# Mutations in a nanobody designed against a cupin superfamily protein

The target was a predicted enzyme of the cupin superfamily from *Serpentinimonas maccroryi*.

Target sequence: MSEHDLFRFGPLPSGEPELSRPRRDRRIAGLPLRQTWDLLDAPLQGARTFSTGLWRCEVGEWAIAFGPTEREVFTVLEGRCRIRRDDGSHVEAGPGQTIHIPPGFTGSFQVLEAVLKVYVIVE

Starting nanobody, numbered sequentially: DVQLQASGGGSVQAGGSLRLSCVASQNVFILYKSGWYRQVPGSQRERVALITSSGVIAAGSVEGRFTISRDNAKNSIYLQMNNLKPEDSAVYYCRAKNADPYWGQGTQVTVSS

This is the structural model for those sequences.
């Protein structure tokens, strides 16, 4: 897929995903399998990238720490999740709702009901 | 979990070349966004070059002197550094990242005039 192409994707993923589980020292609950369909990567200035795709994840929770220029916007298509702050507060999203995770964020990603999301990440 | 080992640093005179290597304990560079960073004492790590799982390259401001590449058969990424300048002296780190980052231990590059 060229970064210059106009294309449509979703809501259902197709093809083989990248599989992963949270890094051992970041696991808080469960051993959730994460499936990533990274559909477009594009270069940006300053050795940065734009990425978008689809993602599934089982119930679980793991710590996240976003880099100083890393930003994510995602919309939940199925399931339910929370982005938890270090102070214990959170933002929750279910189907049709969108979360923004800002640069430098630290906290956790908690999947309450198995999630399908569409994401955009700049790093 | 994934382990990364960076190597190939050393001392070189200005105008010289070095090739850095980073080998992974698992076949992750075909799956993960990967790249090279550098750091001088007292500064934040600076991104030098990234390569995505799909092969898209995003390079930093090194005037086209550095080239990132990947060899999937060797579970490795490389940084070819040409026309080195004293300001390129730093510890160079490789990184691979899915949702989680994995860092190598770094390799020192020292460029003398």
């Amino acid at each position: 897929m060229s970064e210059h192409d106009l294309f449509r994707f979703g809501p259902l993923p197709s093809g083989e995903p990248e599989l992963s589980r949270p890094r051992r020292d970041r696991r808080i609950a469960g051993l959730p399998l994460r499936q990533t369909w990274d559909l477009l990567d594009a270069p940006l200035q300053g050795a940065r990238t734009f990425s978008t795709g689809l993602w599934r994840c089982e119930v679980g929770e793991w710590a996240i720490a976003f880099g100083p220029t890393e930003r994510e916007v995602f919309t939940v298509l199925e399931g339910r999740c929370r982005i938890r702050r270090d102070d214990g507060s959170h933002v929750e999203a279910g189907p049709g709702q969108t979360i923004h995770i800002p640069p430098g964020f630290t906290g956790s990603f908690q999947v309450l009901e198995a999630v399908l999301k569409v994401y955009v990440i700049v790093e | 979990d994934v382990q990364l080992q960076a190597s190939g640093g050393g001392s070189v005179q200005a105008g010289g070349s070095l090739r850095l290597s980073c080998v992974a304990s698992q076949n992750v560079f075909i799956l993960y966004k990967s790249g090279w960073y550098r750091q001088v004492p007292g500064s934040q790590r600076e991104r030098v070059a990234l390569i995505t799982s799909s092969g898209v390259i995003a390079a930093g401001s090194v005037e086209g002197r550095f080239t990132i590449s990947r060899d999937n058969a060797k579970n490795s990424i490389y940084l070819q550094m040409n026309n080195l300048k004293p300001e390129d002296s730093a510890v160079y780190y490789c990184r691979a990242k899915n949702a989680d980052p994995y860092w190598g231990q770094g390799t020192q590059v020292t460029v003398s005039s």

All structures were modelled, and effects on binding were predicted by scoring those models rather than measured.

## Y32S+L50I+D100R+Y102F

Y32S+L50I+D100R+Y102F was far inferior by the score to the starting design, which remained the parent. Binder D100 had formed salt bridges with target R26 and R34, so an arginine there was plausibly repelled. However, the variant could not be placed reliably, and the other mutations altered residues touching target E18, A47 and R23.

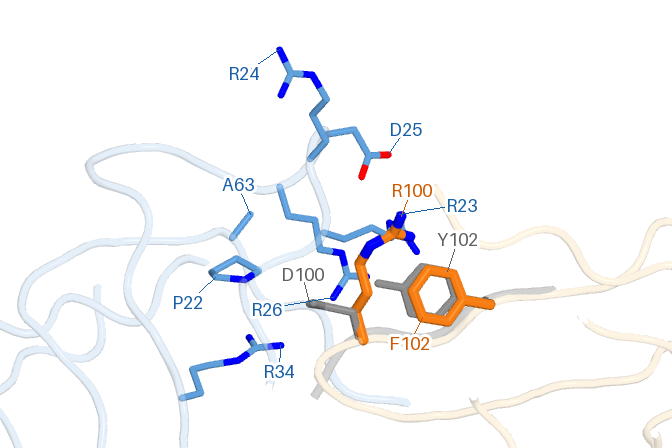
D100R+Y102F on the parent's pose near target R23, R26 and R34, with old side chains gray, new ones orange and target residues blue. Dashes in these pictures mark polar contacts in a single prediction; the text follows the consensus of the predictions, so the two can differ.

## K33I+S53K+A58Y+P101A

The score ranked K33I+S53K+A58Y+P101A inferior to the parent. Binder I33 traded a salt bridge with target E123 for packing against D41 and T49, while binder K53 reached the backbone of target D38. Binder position 58 lost its packing with target P43 and A47, and position 101 with R26, losses that may have outweighed the gains.

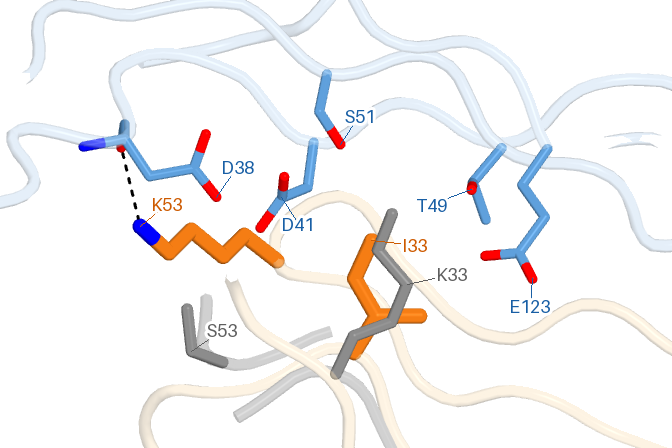
K33I+S53K beside target D38, D41, T49 and E123.

## L50E+S54G+A59V+P101G

L50E+S54G+A59V+P101G proved far inferior by the score. No dependable pose emerged. Possible costs included a charge where binder L50 had met the nonpolar target A47, and glycines that removed a hydrogen bond to target D41 and packing against R26.

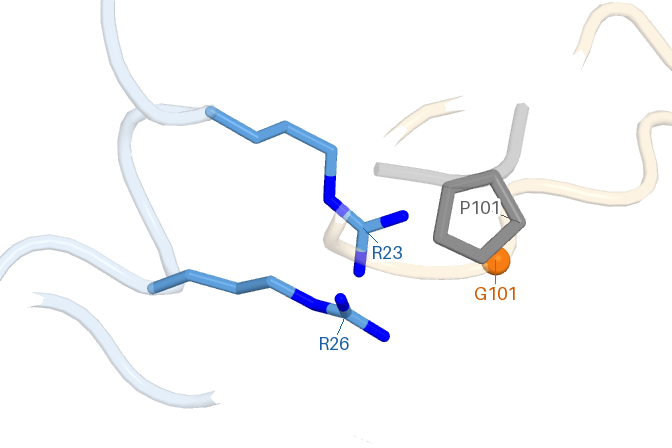
P101G on the parent's pose near target R23 and R26.

## L31F+Y32S+V56A+I57A

By the score, L31F+Y32S+V56A+I57A was inferior. Binder F31 still lay against target E18, but S32 did not, and A56 surrendered most of valine's packing along target D41, A42 and P43. The smaller side chains probably covered too little surface.

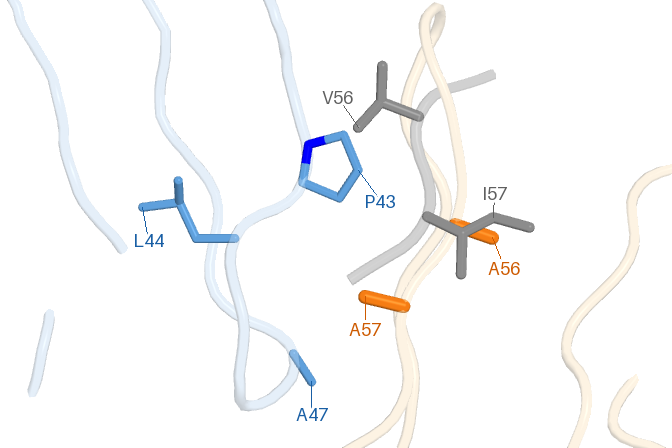
V56A+I57A near target P43, L44 and A47, with the parent laid onto the variant's pose.

## I30S+S53R+I57A+A99D

I30S+S53R+I57A+A99D was superior by the score and became the parent. Two marginal contacts turned into salt bridges: binder R53 with target D38, and binder D99 with target R34. D99 also hydrogen-bonded to target S20 and W55, and binder K33 switched from target E123 to D38 and D41. Since binder S30 and A57 made no consistent contact, charge matching was the likelier explanation, although no mutation was isolated.

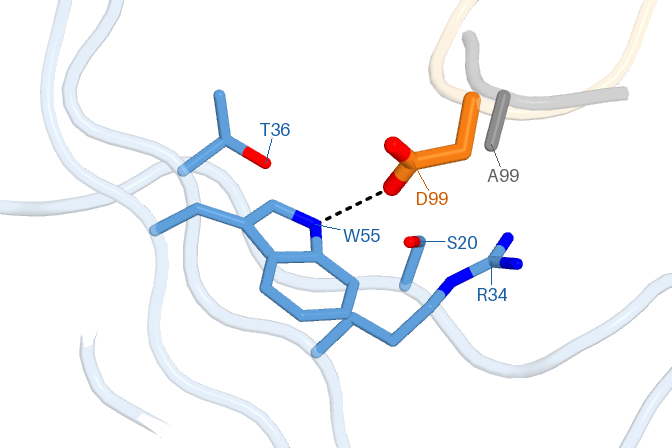
A99D among target S20, R34, T36 and W55.

## K33I+A58Y

K33I+A58Y scored as superior to the new parent and was carried forward. Binder I33 exchanged salt bridges with target D38 and D41 for a nonpolar fit against D41 and T49. Binder Y58 formed a backbone-to-backbone hydrogen bond with target A47, and framework R47 regained a hydrogen bond to target T69. The same pair had been inferior alongside S53K+P101A, suggesting that those companions or the earlier parent made the difference.

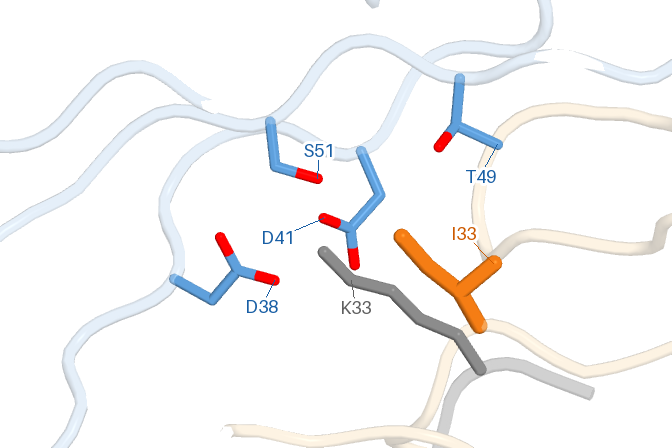
K33I beside target D38, D41, T49 and S51.

## D99I+P101L

D99I+P101L was far inferior by the score. Its pose was uncertain, but isoleucine could not reproduce the polar bonds of binder D99 to target R34 and W55. Leucine replaced a proline that had rested against target R26 and may have stiffened CDR3.

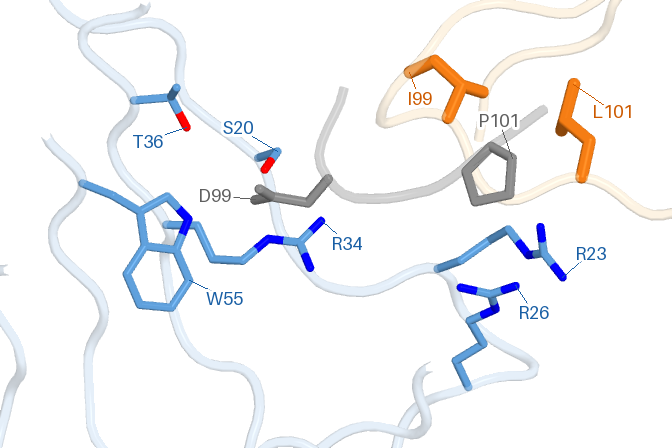
D99I+P101L on the parent's pose near target R23, R26, R34 and W55.

## L50Y+T52N+Y58T+D100Y

The score judged L50Y+T52N+Y58T+D100Y greatly inferior. Without a trustworthy pose, the cause could only be inferred: binder Y100 lacked the charge that had paired with target R26 and R34, and binder Y50 may have crowded target A47 and R48.

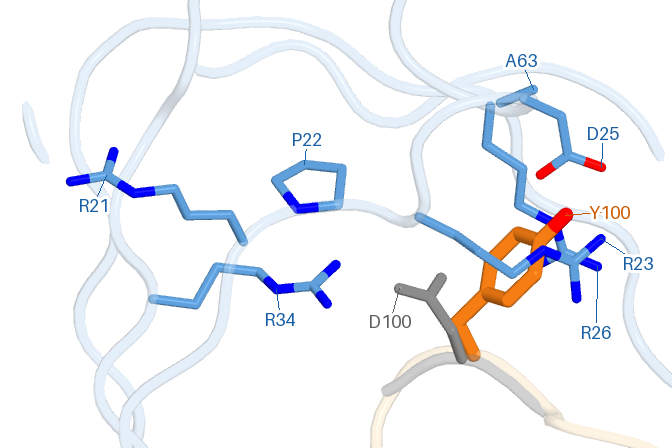
D100Y on the parent's pose near target R23, R26 and R34.

## L31I+Y32F+A57L+Y58R

L31I+Y32F+A57L+Y58R also scored as far inferior, and its placement was unresolved. Binder F32 lacked the hydroxyl of a tyrosine that had hydrogen-bonded to target E18, while binder R58 may have brought a repulsive charge near target R48.

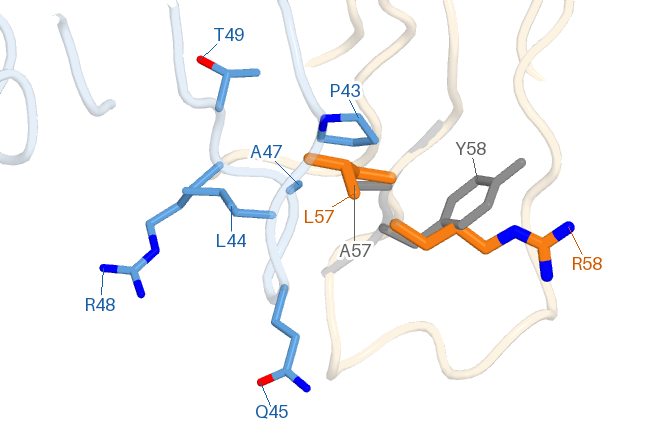
A57L+Y58R on the parent's pose near target P43, A47 and R48.

## Y32S+S54L+D99P+P101G

Y32S+S54L+D99P+P101G was far inferior by the score and gave no reliable complex. It removed side chains that had engaged target E18, R26, R34 and W55, and relocating the proline may have distorted the binder's CDR3. The contribution of S54L could not be separated.

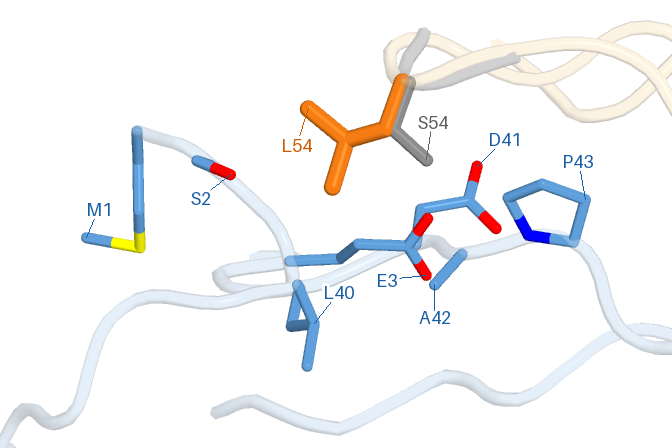
S54L near target E3, L40 and D41.

## I33A+D99T

By the score, I33A+D99T was greatly inferior. Binder A33 only grazed target D41 and T49, probably leaving a gap that isoleucine had filled. Binder T99 still touched target R34 but lost both that salt bridge and the hydrogen bond to target W55.

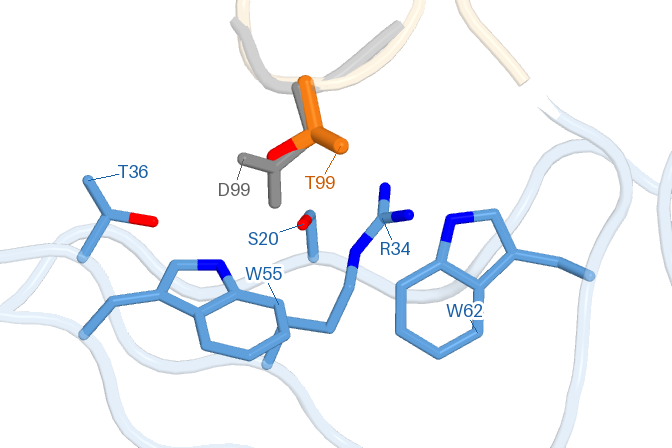
D99T beside target R34, T36 and W55.

## G55R+R95E

G55R+R95E scored as far inferior. No pose could be trusted, but reversing the charge of binder R95 would be expected to turn its salt bridge with target E123 into repulsion. Binder R55 may also have been too bulky beside target P43.

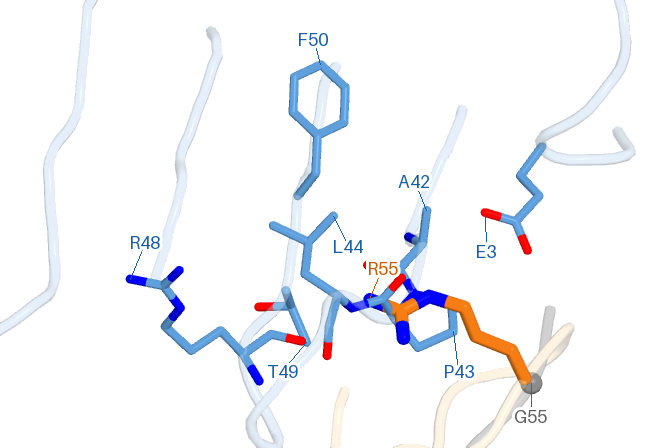
G55R on the parent's pose near target A42, P43 and L44.

## Y32W+D99S

Y32W+D99S was roughly equivalent by the score, and the parent was retained. Binder W32 preserved the packing and hydrogen bond with target E18, whereas S99 merely brushed target R34, T36 and W55. Either the D99 salt bridge was dispensable or tryptophan compensated for its loss.

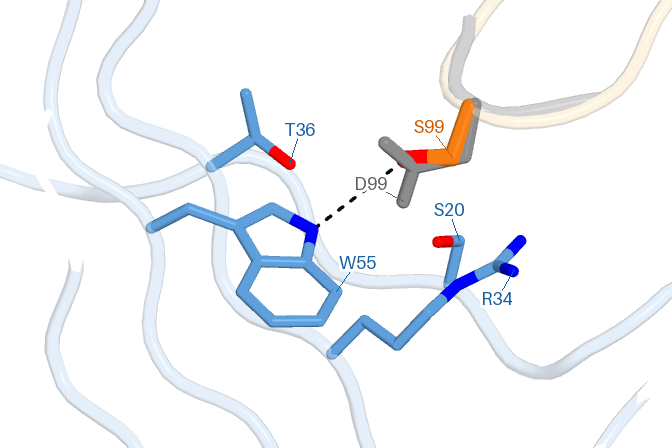
D99S beside target S20, R34, T36 and W55.

## I33L+A59V+D100E+P101Q

The score ranked I33L+A59V+D100E+P101Q far inferior. Binder E100 kept the salt bridges with target R26 and R34, while L33 lost packing against target D41, and Q101 against target R26. These modest changes did not fully explain so large a decline.

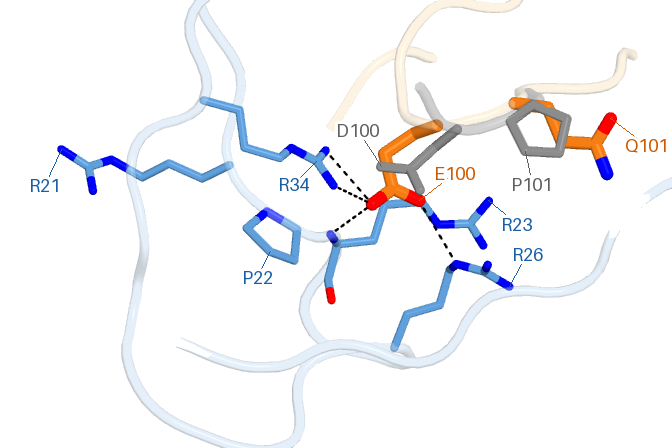
D100E+P101Q near target P22, R23, R26 and R34.

## I33L+R53K

I33L+R53K was far inferior by the score, despite its conservative chemistry. Binder L33 shifted its packing from target D41 to E123. Binder K53 lost arginine's salt bridges with target D38 and D41 and its hydrogen bond to the D38 backbone. Shape apparently mattered, whether isoleucine's branching, arginine's broad guanidinium group or both.

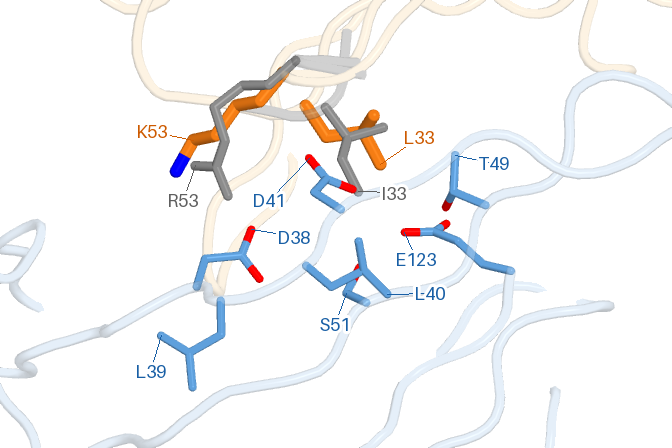
I33L+R53K beside target D38, D41, T49 and E123.

## S54L+V56T

S54L+V56T was superior by the score and became the parent. Binder L54 traded a hydrogen bond to the backbone of target D41 for packing against target E3, L40 and D41. Binder L50 gained contact with target P43, and binder Y58 a backbone hydrogen bond with target G46. Because T56, like valine, scarcely reached target P43, surface buried by leucine was a plausible but unproven cause.

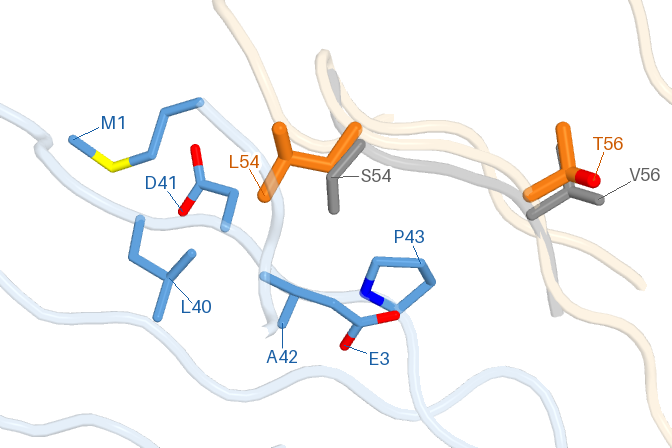
S54L+V56T beside target E3, L40, D41 and P43.

## L31F+Y32S+L54N+P101A

L31F+Y32S+L54N+P101A scored as far inferior to this parent. Binder N54 hydrogen-bonded to the target backbone at M1 and D41 but no longer lay against target E3 and L40. Binder S32 lost target E18, and A101 lost target R26. The new polar contacts seemingly failed to repay the lost packing.

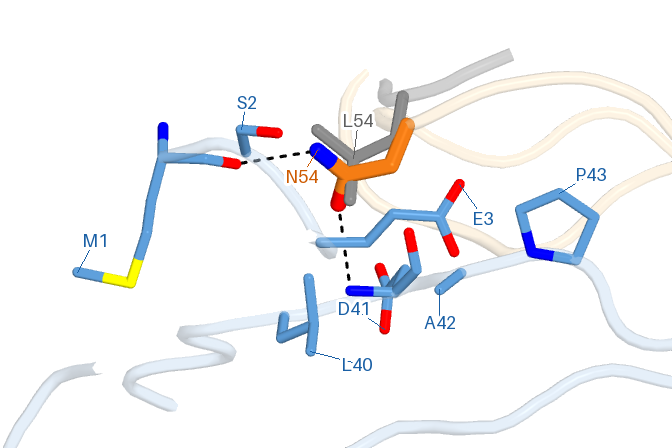
L54N beside target M1, E3, L40, D41 and A42.

## The resulting design

The best design carried I30S+K33I+S53R+S54L+V56T+I57A+A58Y+A99D. It was far superior to the start by the score, and its interface was predicted with confidence.

Final sequence: DVQLQASGGGSVQAGGSLRLSCVASQNVFSLYISGWYRQVPGSQRERVALITRLGTAYAGSVEGRFTISRDNAKNSIYLQMNNLKPEDSAVYYCRAKNDDPYWGQGTQVTVSS

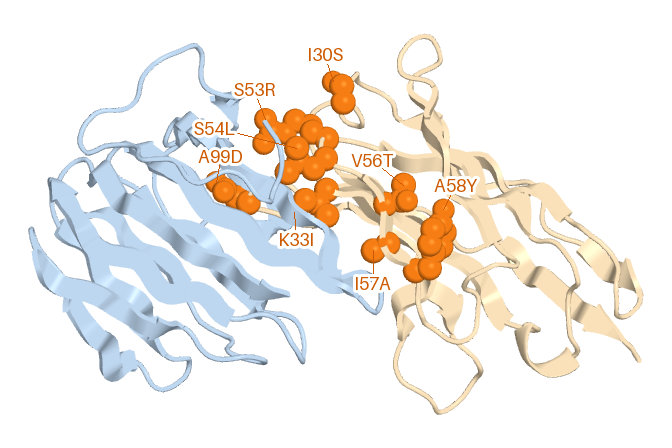
The final complex, with the target pale blue, the binder pale orange and side chains differing from the start as orange spheres.

The predictions favored a binder that matched the target's charges locally. Acidic D99 and D100 faced the target's R26 and R34 patch, though the case for D99 was weaker. Basic R53, R95 and K97 met target D41, E123 and E70, respectively.

They also favored close packing around these pairs: an aromatic residue at binder position 32 against target E18, isoleucine at 33 against target D41 and T49, leucine at 54 against target E3 and L40, and proline at 101 against target R26. Binder R47, L50 and the Y58 backbone held the target segment around A47.

The predictions disfavored variants that reversed the charge at binder position 95 or 100, shrank the packing side chains, replaced P101, or used leucine at 33 or lysine at 53. Because mutations always came in combination, each of these positional preferences remained an inference.